Residue changes in a minibinder against a hydrolase

The target is a hydrolase, or possibly one domain of it: MAKATPEGKVKKKLLDFLKSLGGDCFFYMPVQNGMGQTGIPDVMAIIKGVPFAFECKATPKQHPTVLQAYALDRIHRACGFAWVVDNESVELAEKMIWAIIESVDEGGEYLNADDLEEFARSDVTGVLYRWKDKLEVMEFEDGTCSQG

The starting 72-residue binder is: MLPEYAKQIREAVEAGDMERVKEGAEKMMEELRRRGRPIRAEILKEAVELYEKKGPYAVFQLFNVVKALLMQ

Predicted starting complex, target first:
């Protein structure tokens, strides 16, 4: 029985996966009535000590709002895993999480501070919004979207 | 070596240079296979394919996979 919006179906699939991890995973869904911060991701989790944040979308064509992207970027810069999950990427997220769990179980180290800081300094929000208008203009002009 | 390839991918994404993203990713996949991690190489391949399809809208997905694969 279909019980939810398409976005709700993606979120349910993610939550079912997180539940399947048992004691390796603690997760929660922040309350949406806010405490002054907007754009907070749909799901926050700690998996084997690694922090995750997930913003759920129904399809790849639905994108985070500016405020959501800003929050995800701040989490990324704090060395967390900020993820935008949709019906085409939820399985990739699950595979990535399993790879992380395997690394931790094998005694692998979560990134040393230097490597993590180097990567966390990337300008994810700037990348997203630097190219967004170009894609939208192409779609309006041709009625098609050409991807490189 | 993995951090160098990850840095190339990050810089290429910031420059909007898809060809350089793919070059860095191929090097990273090759190194992961050499280290006995073919499944992780396939995860990276999937992330790059997603990025090719969605462009900047998949930047979080690509960066998260690259960051996760630096865990060794």
């Amino acid at each position: 029985m279909a019980k939810a919006t398409p976005e709700g179906k993606v979120k349910k699939k993610l939550l079912d996966f997180l539940k399947s991890l048992g004691g390796d995973c603690f997760f929660y869904m922040p309350v949406q009535n806010g405490m002054g911060q907007t754009g907070i991701p749909d799901v926050m989790a700690i998996i084997k000590g690694v922090p995750f944040a997930f913003e759920c979308k129904a399809t790849p064509k639905q994108h985070p709002t500016v405020l959501q992207a800003y929050a995800l970027d701040r989490i990324h810069r704090a060395c967390g895993f900020a993820w935008v999950v949709d019906n085409e990427s939820v399985e990739l997220a699950e595979k990535m999480i399993w790879a992380i769990i395997e690394s931790v179980d094998e005694g692998g180290e979560y990134l040393n501070a230097d490597d993590l800081e180097e990567f966390a300094r990337s300008d994810v929000t700037g990348v997203l919004y630097r190219w967004k208008d170009k894609l939208e203009v192409m779609e309006f002009e041709d009625g098609t979207c050409s991807q490189g | 070596m993995l951090p160098e390839y990850a840095k190339q991918i990050r810089e290429a994404v910031e420059a909007g240079d898809m060809e350089r993203v793919k070059e860095g990713a191929e090097k990273m996949m090759e190194e992961l296979r050499r280290r006995g991690r073919p499944i992780r190489a396939e995860i990276l391949k999937e992330a790059v394919e997603l990025y090719e399809k969605k462009g900047p809208y998949a930047v979080f997905q690509l960066f998260n996979v690259v960051k996760a694969l630096l865990m060794q």

All structures and binding effects here are computer predictions, and none is an experimental measurement.

The first mutant changes Y to S at position 57, in the binder's fourth helix, where tyrosine rests against target H63 and L135. Predicted binding is essentially unchanged. Serine only grazes target P60, H63 and W131, so the ring's packing seems to contribute little. The starting design remains the parent sequence, the best design so far and the basis for the next mutant.

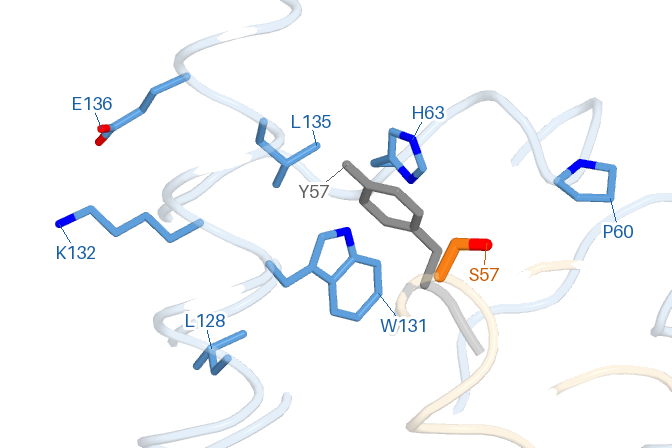
Y to S at position 57 near target P60, H63 and L135, with the old side chain gray, the new one orange and target residues blue. Dashes in these pictures mark polar contacts in a single prediction; the text goes by what most predictions agree on, which may be fewer bonds.

Next is P to R at position 3, in the first helix, where proline has no steady contact with the target. The prediction stays level. Arginine forms a salt bridge with target D115, but binder R10 loses a hydrogen bond to the backbone of target E118, so the effects may cancel. Proline stays.

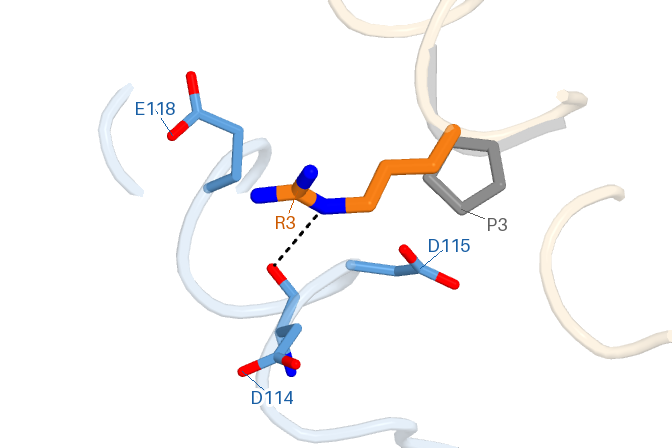
P to R at position 3, with target D114, D115 and E118.

E to L at position 46, in the third helix, replaces a glutamate that forms a salt bridge with target K95. There is no predicted gain or loss, and the change is dropped. Leucine lies against the same lysine, whose long hydrocarbon stem may offer enough nonpolar contact to make up for the charge pair.

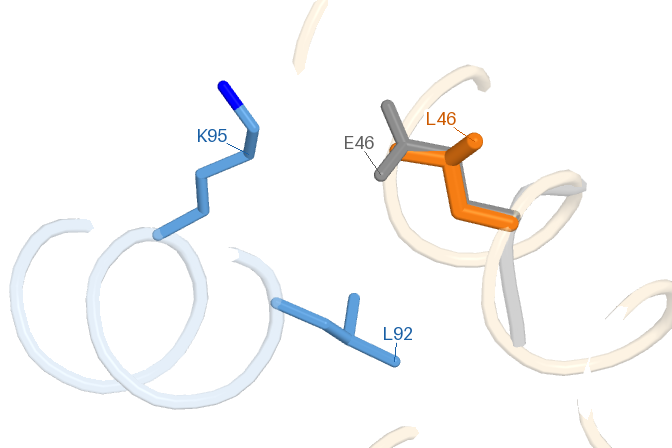
E to L at position 46, with target L92 and K95.

In the fourth helix, P to F at position 56 replaces a proline that touches target L128 and W131. Predicted binding holds steady. Phenylalanine keeps both partners and also reaches target V127 and L135. The contacts do not explain why wider hydrophobic coverage brings no benefit, and the parent sequence keeps proline.

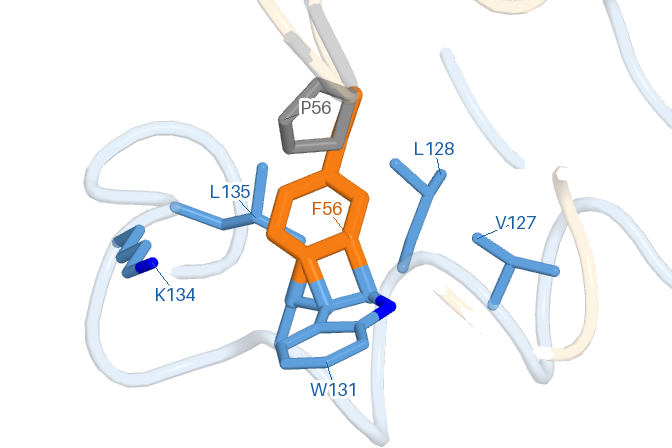
P to F at position 56, with target V127, L128, W131 and L135.

The next mutant combines E to K at position 14 with R to P at position 37. Binder E14, in the first helix, touches target S122 and hydrogen bonds to the D123 backbone, while its own backbone bonds to target R130. Binder R37, in a loop, forms a salt bridge with target E106. The result is a predicted loss, and neither change is kept. The lysine merely brushes target R130, and the proline scarcely reaches target E102. Lost polar contacts, a positive charge near R130 or a stiffer loop could each be responsible.

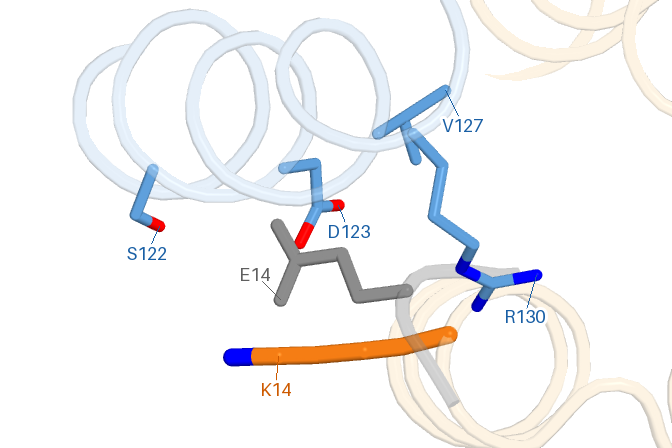
E to K at position 14, with target S122, D123, V127 and R130.

Q to R at position 72 alters the binder's last residue, which makes only glancing contact with target G108. The predicted effect is negligible. Arginine skims target G108 and E109 without forming a salt bridge, probably because a chain end is too mobile to hold one. Glutamine stays.

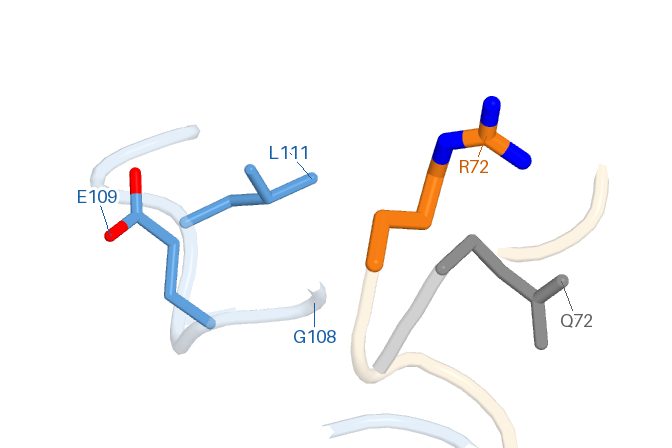
Q to R at position 72, with target G108, E109 and L111.

One residue earlier, M to N at position 71 replaces a methionine nestled against target I100, S103 and Y110. This comes out even with the parent sequence in the prediction and is not adopted. Asparagine gives up I100 and S103 but still touches Y110 and hydrogen bonds to its backbone, which may compensate.

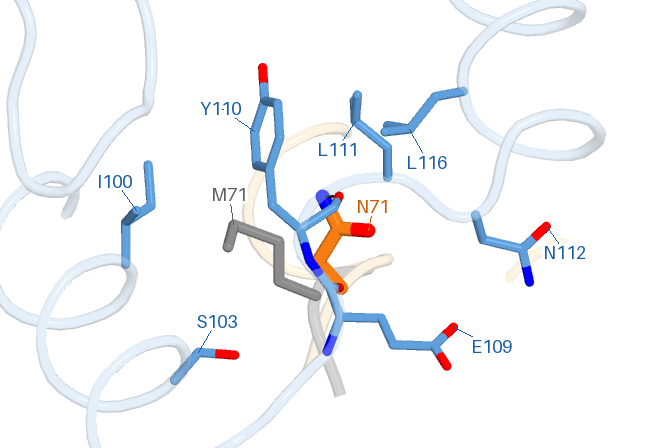
M to N at position 71, with target I100, S103, Y110 and L111.

Y to T at position 57 revisits the tyrosine lying against target H63 and L135. Predicted binding is about the same, so tyrosine stays. Threonine retains only the H63 contact. Together with the serine mutant, this suggests that the site does not need a large aromatic residue.

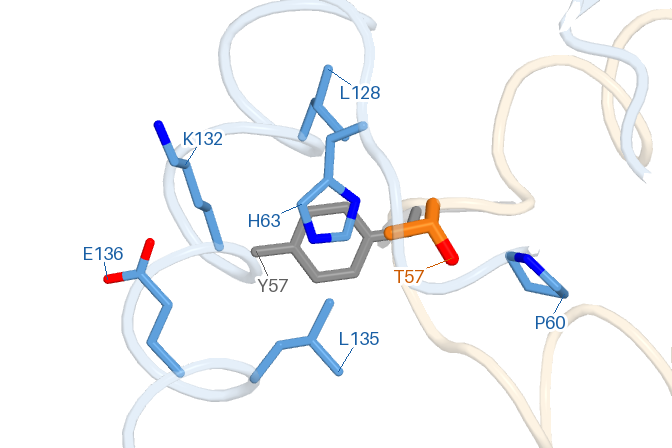
Y to T at position 57, with target P60, H63 and L135.

M to H at position 71 again replaces the methionine that meets target I100, S103 and Y110. The prediction shows no real difference. Histidine leans on target L111 instead, and its backbone hydrogen bonds to target S103. This end of the binder apparently has several comparable ways to settle, and the parent sequence is unchanged.

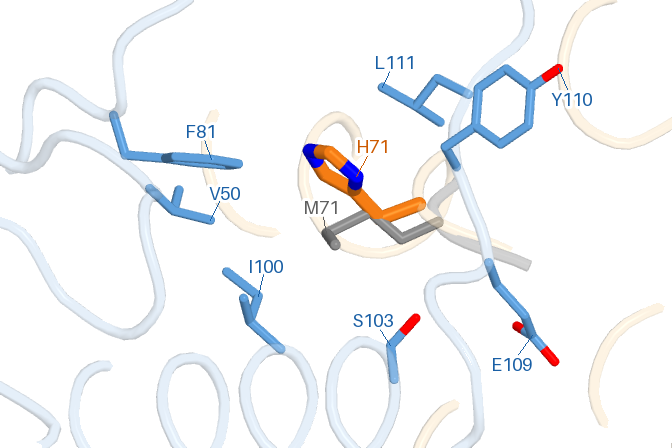
M to H at position 71, with target I100, S103, Y110 and L111.

A to V at position 15 affects a first-helix residue with no lasting target contact. The mutant is predicted to be neutral and is set aside. Valine makes no steady contact either, so its extra bulk presumably has nothing on the target to act on.

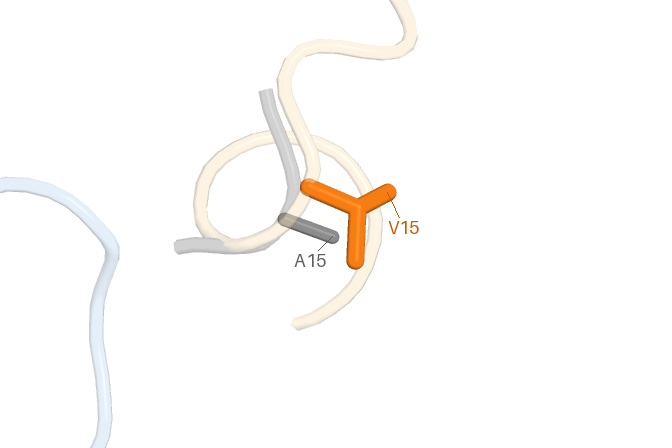
A to V at position 15, with no target residue close enough to be drawn.

In the third helix, R to M at position 40 comes together with I to V at position 43. The arginine hydrogen bonds to target S103 and the backbone of target A99, and the isoleucine lies against target K95. A predicted loss follows, and both changes are discarded. Methionine touches A99 but forms neither hydrogen bond, while valine still meets K95. The missing bonds are a plausible cause, although the smaller side chain at 43 may also matter.

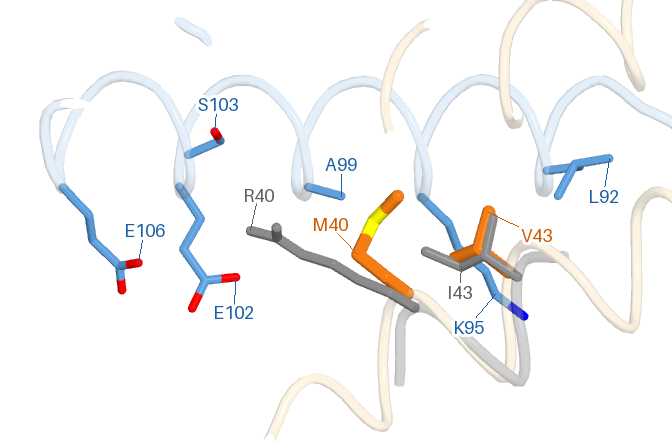
R to M at position 40 and I to V at position 43, with target K95, A99, E102 and S103.

Another mutant pairs E to N at position 14 with R to E at position 40. Binder E14 contacts target S122, D123 and R130, and binder R40 bonds to target A99 and S103. The predicted loss is large, and the parent sequence stands. The model finds no reliable bound arrangement, so there are no new contacts to read. Glutamate at 40 would put a negative charge near target E102 and E106, which could be repulsive, but its effect cannot be separated from that of the asparagine.

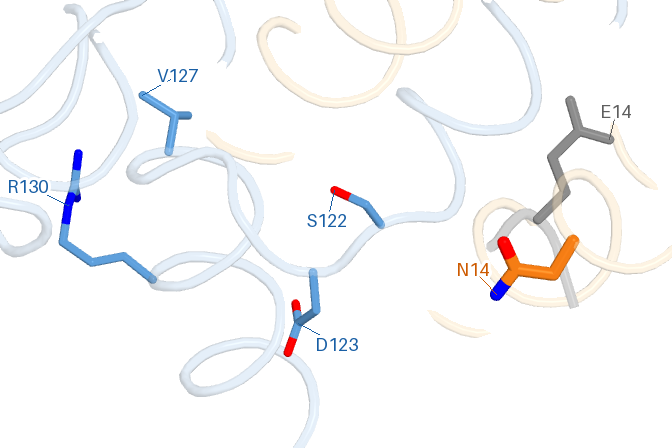
E to N at position 14, with target S122, D123, V127 and R130.

E to M at position 14 is then combined with Q to A at position 72, replacing the glutamate beside target S122, D123 and R130 and the glutamine that skims target G108. Predicted binding hardly moves, and neither change is carried forward. Methionine rests on target D123 and V127, while alanine just grazes target S103. Glutamate at 14 therefore seems dispensable, at least when nonpolar contact replaces it. That points toward positions 37 and 40 in the earlier losses, though lysine and asparagine at 14 may carry their own costs.

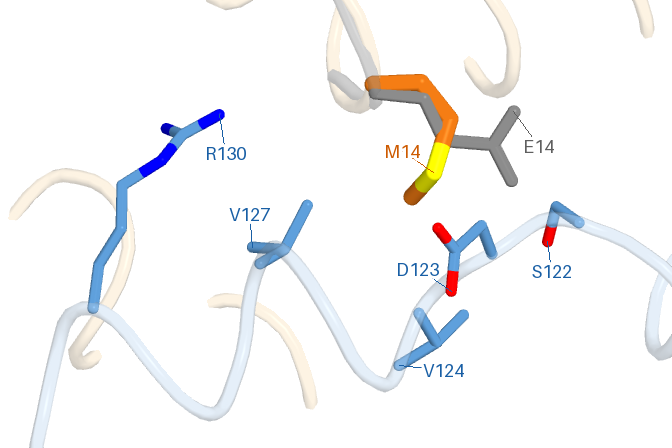
E to M at position 14, with target S122, D123, V127 and R130.

Next come K to Q at position 54 and K to R at position 67. Binder K54, at the end of the third helix, touches target P60 and forms a salt bridge with target D86. Binder K67, in the fourth helix, hydrogen bonds to target H76 and the G80 backbone and lies against target F81, L111 and L116. This pair gives a predicted gain and becomes the parent sequence. Glutamine keeps P60 but loses the salt bridge. Arginine retains the hydrogen bonds, adds one to the target C79 backbone, and sits against C79, F81 and F119. The added bond looks helpful, but this mutant alone cannot show which change matters.

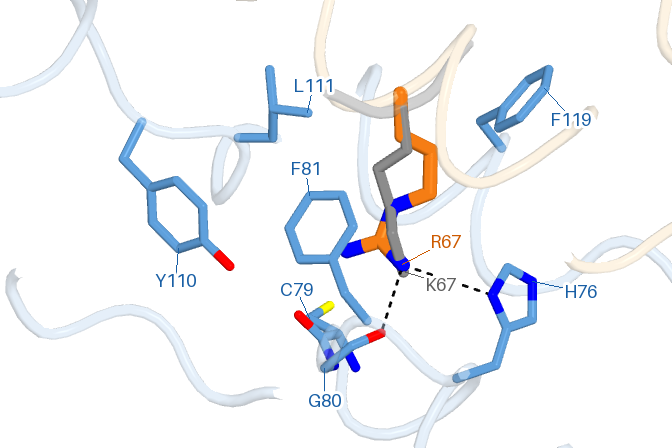
K to R at position 67, with target H76, C79, G80, F81 and F119.

On this new parent sequence, M to Y at position 1 is paired with E to W at position 46. The backbone of binder M1 hydrogen bonds to target D115, and binder E46 touches target L92 and forms a salt bridge with K95. The outcome is a predicted loss, so both are dropped. Tyrosine has no steady target contact, while tryptophan spreads over target E91, L92 and K95. Since leucine was tolerated at 46, the missing salt bridge is unlikely to be the whole explanation. Tryptophan's bulk or the detached N-terminus may contribute.

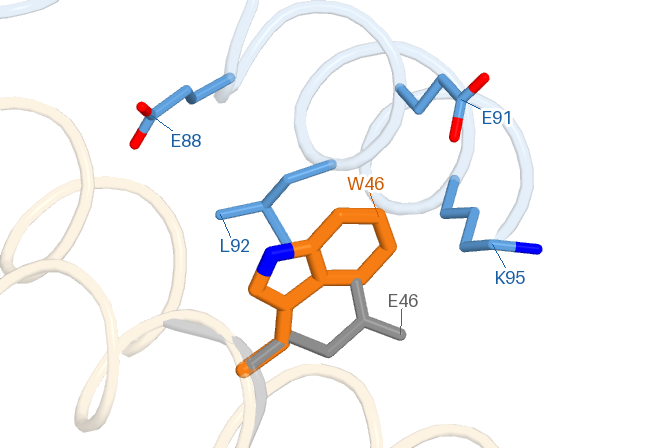
E to W at position 46, with target E91, L92 and K95.

R to K at position 67 restores the original residue, replacing the arginine that bonds to target H76, C79 and G80 and touches F81 and F119. The model predicts a gain, and this becomes the parent sequence. Lysine keeps the H76 and G80 bonds and lies along target F81, L116 and F119, where its slimmer tip may fit better. The binder now differs from the start only by Q54, so the earlier gain traces to that change rather than to arginine. The contacts do not explain why glutamine outdoes a salt-bridging lysine at 54.

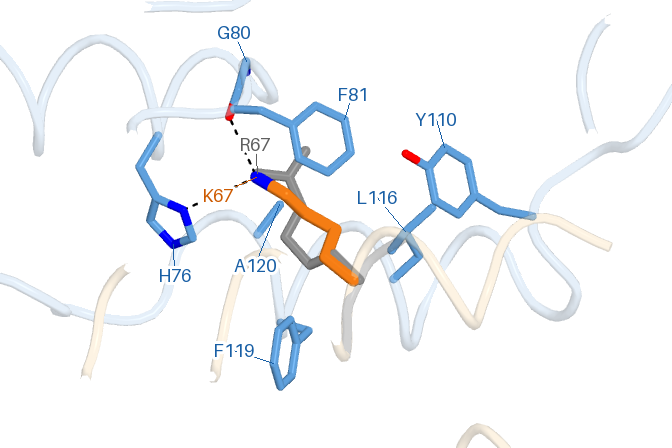
R to K at position 67, with target H76, G80, F81, L116 and F119.

I to R at position 43 replaces the third-helix isoleucine resting against target K95. A large predicted loss results, and isoleucine stays. Arginine touches target K95 and M96, but brings its positive charge close to the lysine's, and binder R40 loses a salt bridge with target E102. Repulsion at a site suited to nonpolar contact is the likely reason.

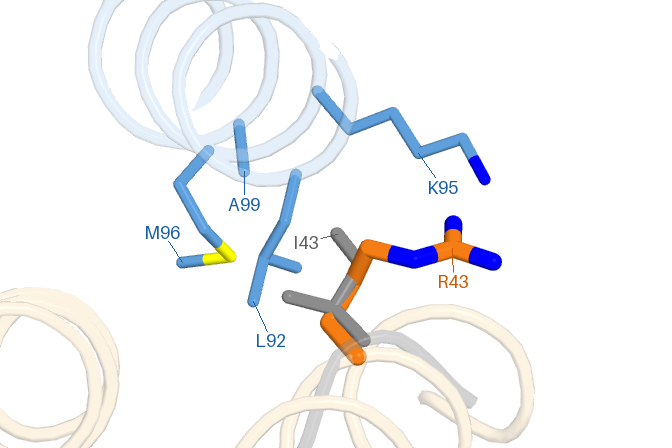
I to R at position 43, with target L92, K95, M96 and A99.

In the middle of the fourth helix, N to S at position 64 replaces an asparagine that hydrogen bonds to the target A82 backbone and touches target F81, W83 and M96. The change brings a predicted gain and enters the parent sequence. Serine gives up F81 but keeps the backbone bond and the other contacts, and binder Q54 now hydrogen bonds to target D86. A shorter side chain making the same bond may let the helix sit more comfortably against the target's strand.

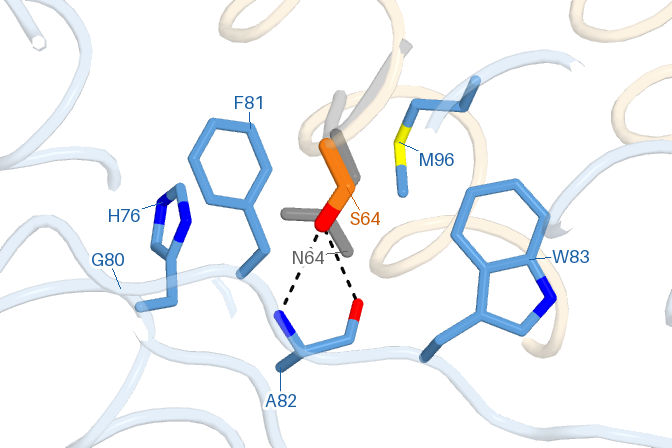
N to S at position 64, with target F81, A82, W83 and M96.

A to V at position 6 is combined with Q to I at position 61. Binder A6, in the first helix, touches target F119. Binder Q61, in the fourth, lies against target W83 and V84 and hydrogen bonds to the V84 backbone. The predicted loss is large, and neither change is kept. Valine still meets F119, while isoleucine retains only W83 and cannot form the hydrogen bond. Leaving that strand's backbone without its partner is a plausible cause, though crowding at position 6 cannot be excluded.

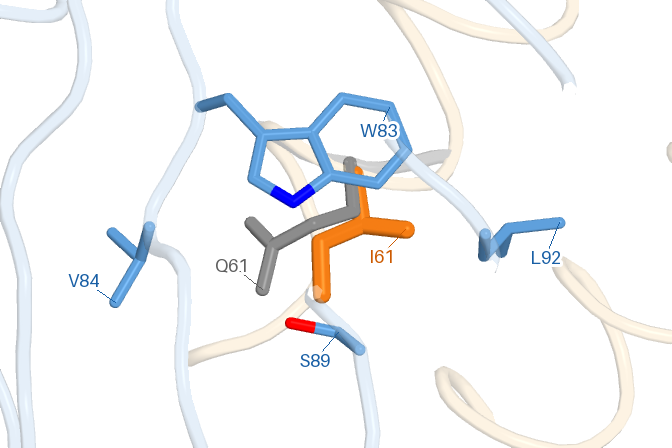
Q to I at position 61, with target W83, V84, S89 and L92.

The best design overall carries K to Q at position 54 and N to S at position 64. It shows a large predicted gain over the start and has a confidently modelled interface. Its sequence is: MLPEYAKQIREAVEAGDMERVKEGAEKMMEELRRRGRPIRAEILKEAVELYEKQGPYAVFQLFSVVKALLMQ

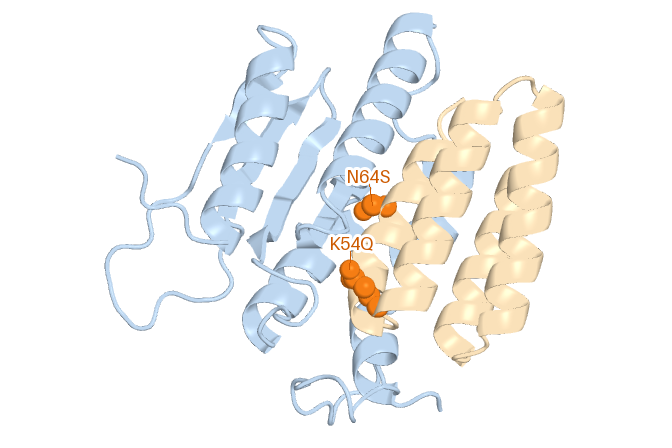
The final complex, with the target pale blue, the binder pale orange and the side chains changed from the start as orange spheres.

For this target, the predictions favor a fourth helix whose polar side chains bond to exposed backbone: Q61 to target V84, a small S64 to target A82, and lysine in preference to arginine at 67, reaching target G80 and H76. Around them, binder F60, F63, V65, V66 and A68 cover a largely hydrophobic surface that includes target L72, F81, W83, M96, F119 and V124, although those binder positions were never varied.

On the third helix, the predictions favor neutral glutamine over lysine at 54, near target P60, D86 and E88, and a nonpolar residue at 43 beside target K95. Arginines at 37 and 40, facing target E102 and E106, appear worth keeping, though the evidence comes from paired changes. Positions 3, 15, 56, 57, 71 and 72 accept the tested changes without predicted benefit, as do methionine at 14 and leucine at 46. The clearest thing to avoid is positive charge at 43. Less certainly, the predictions also argue against an acidic residue at 40 and a side chain that cannot hydrogen bond at 61.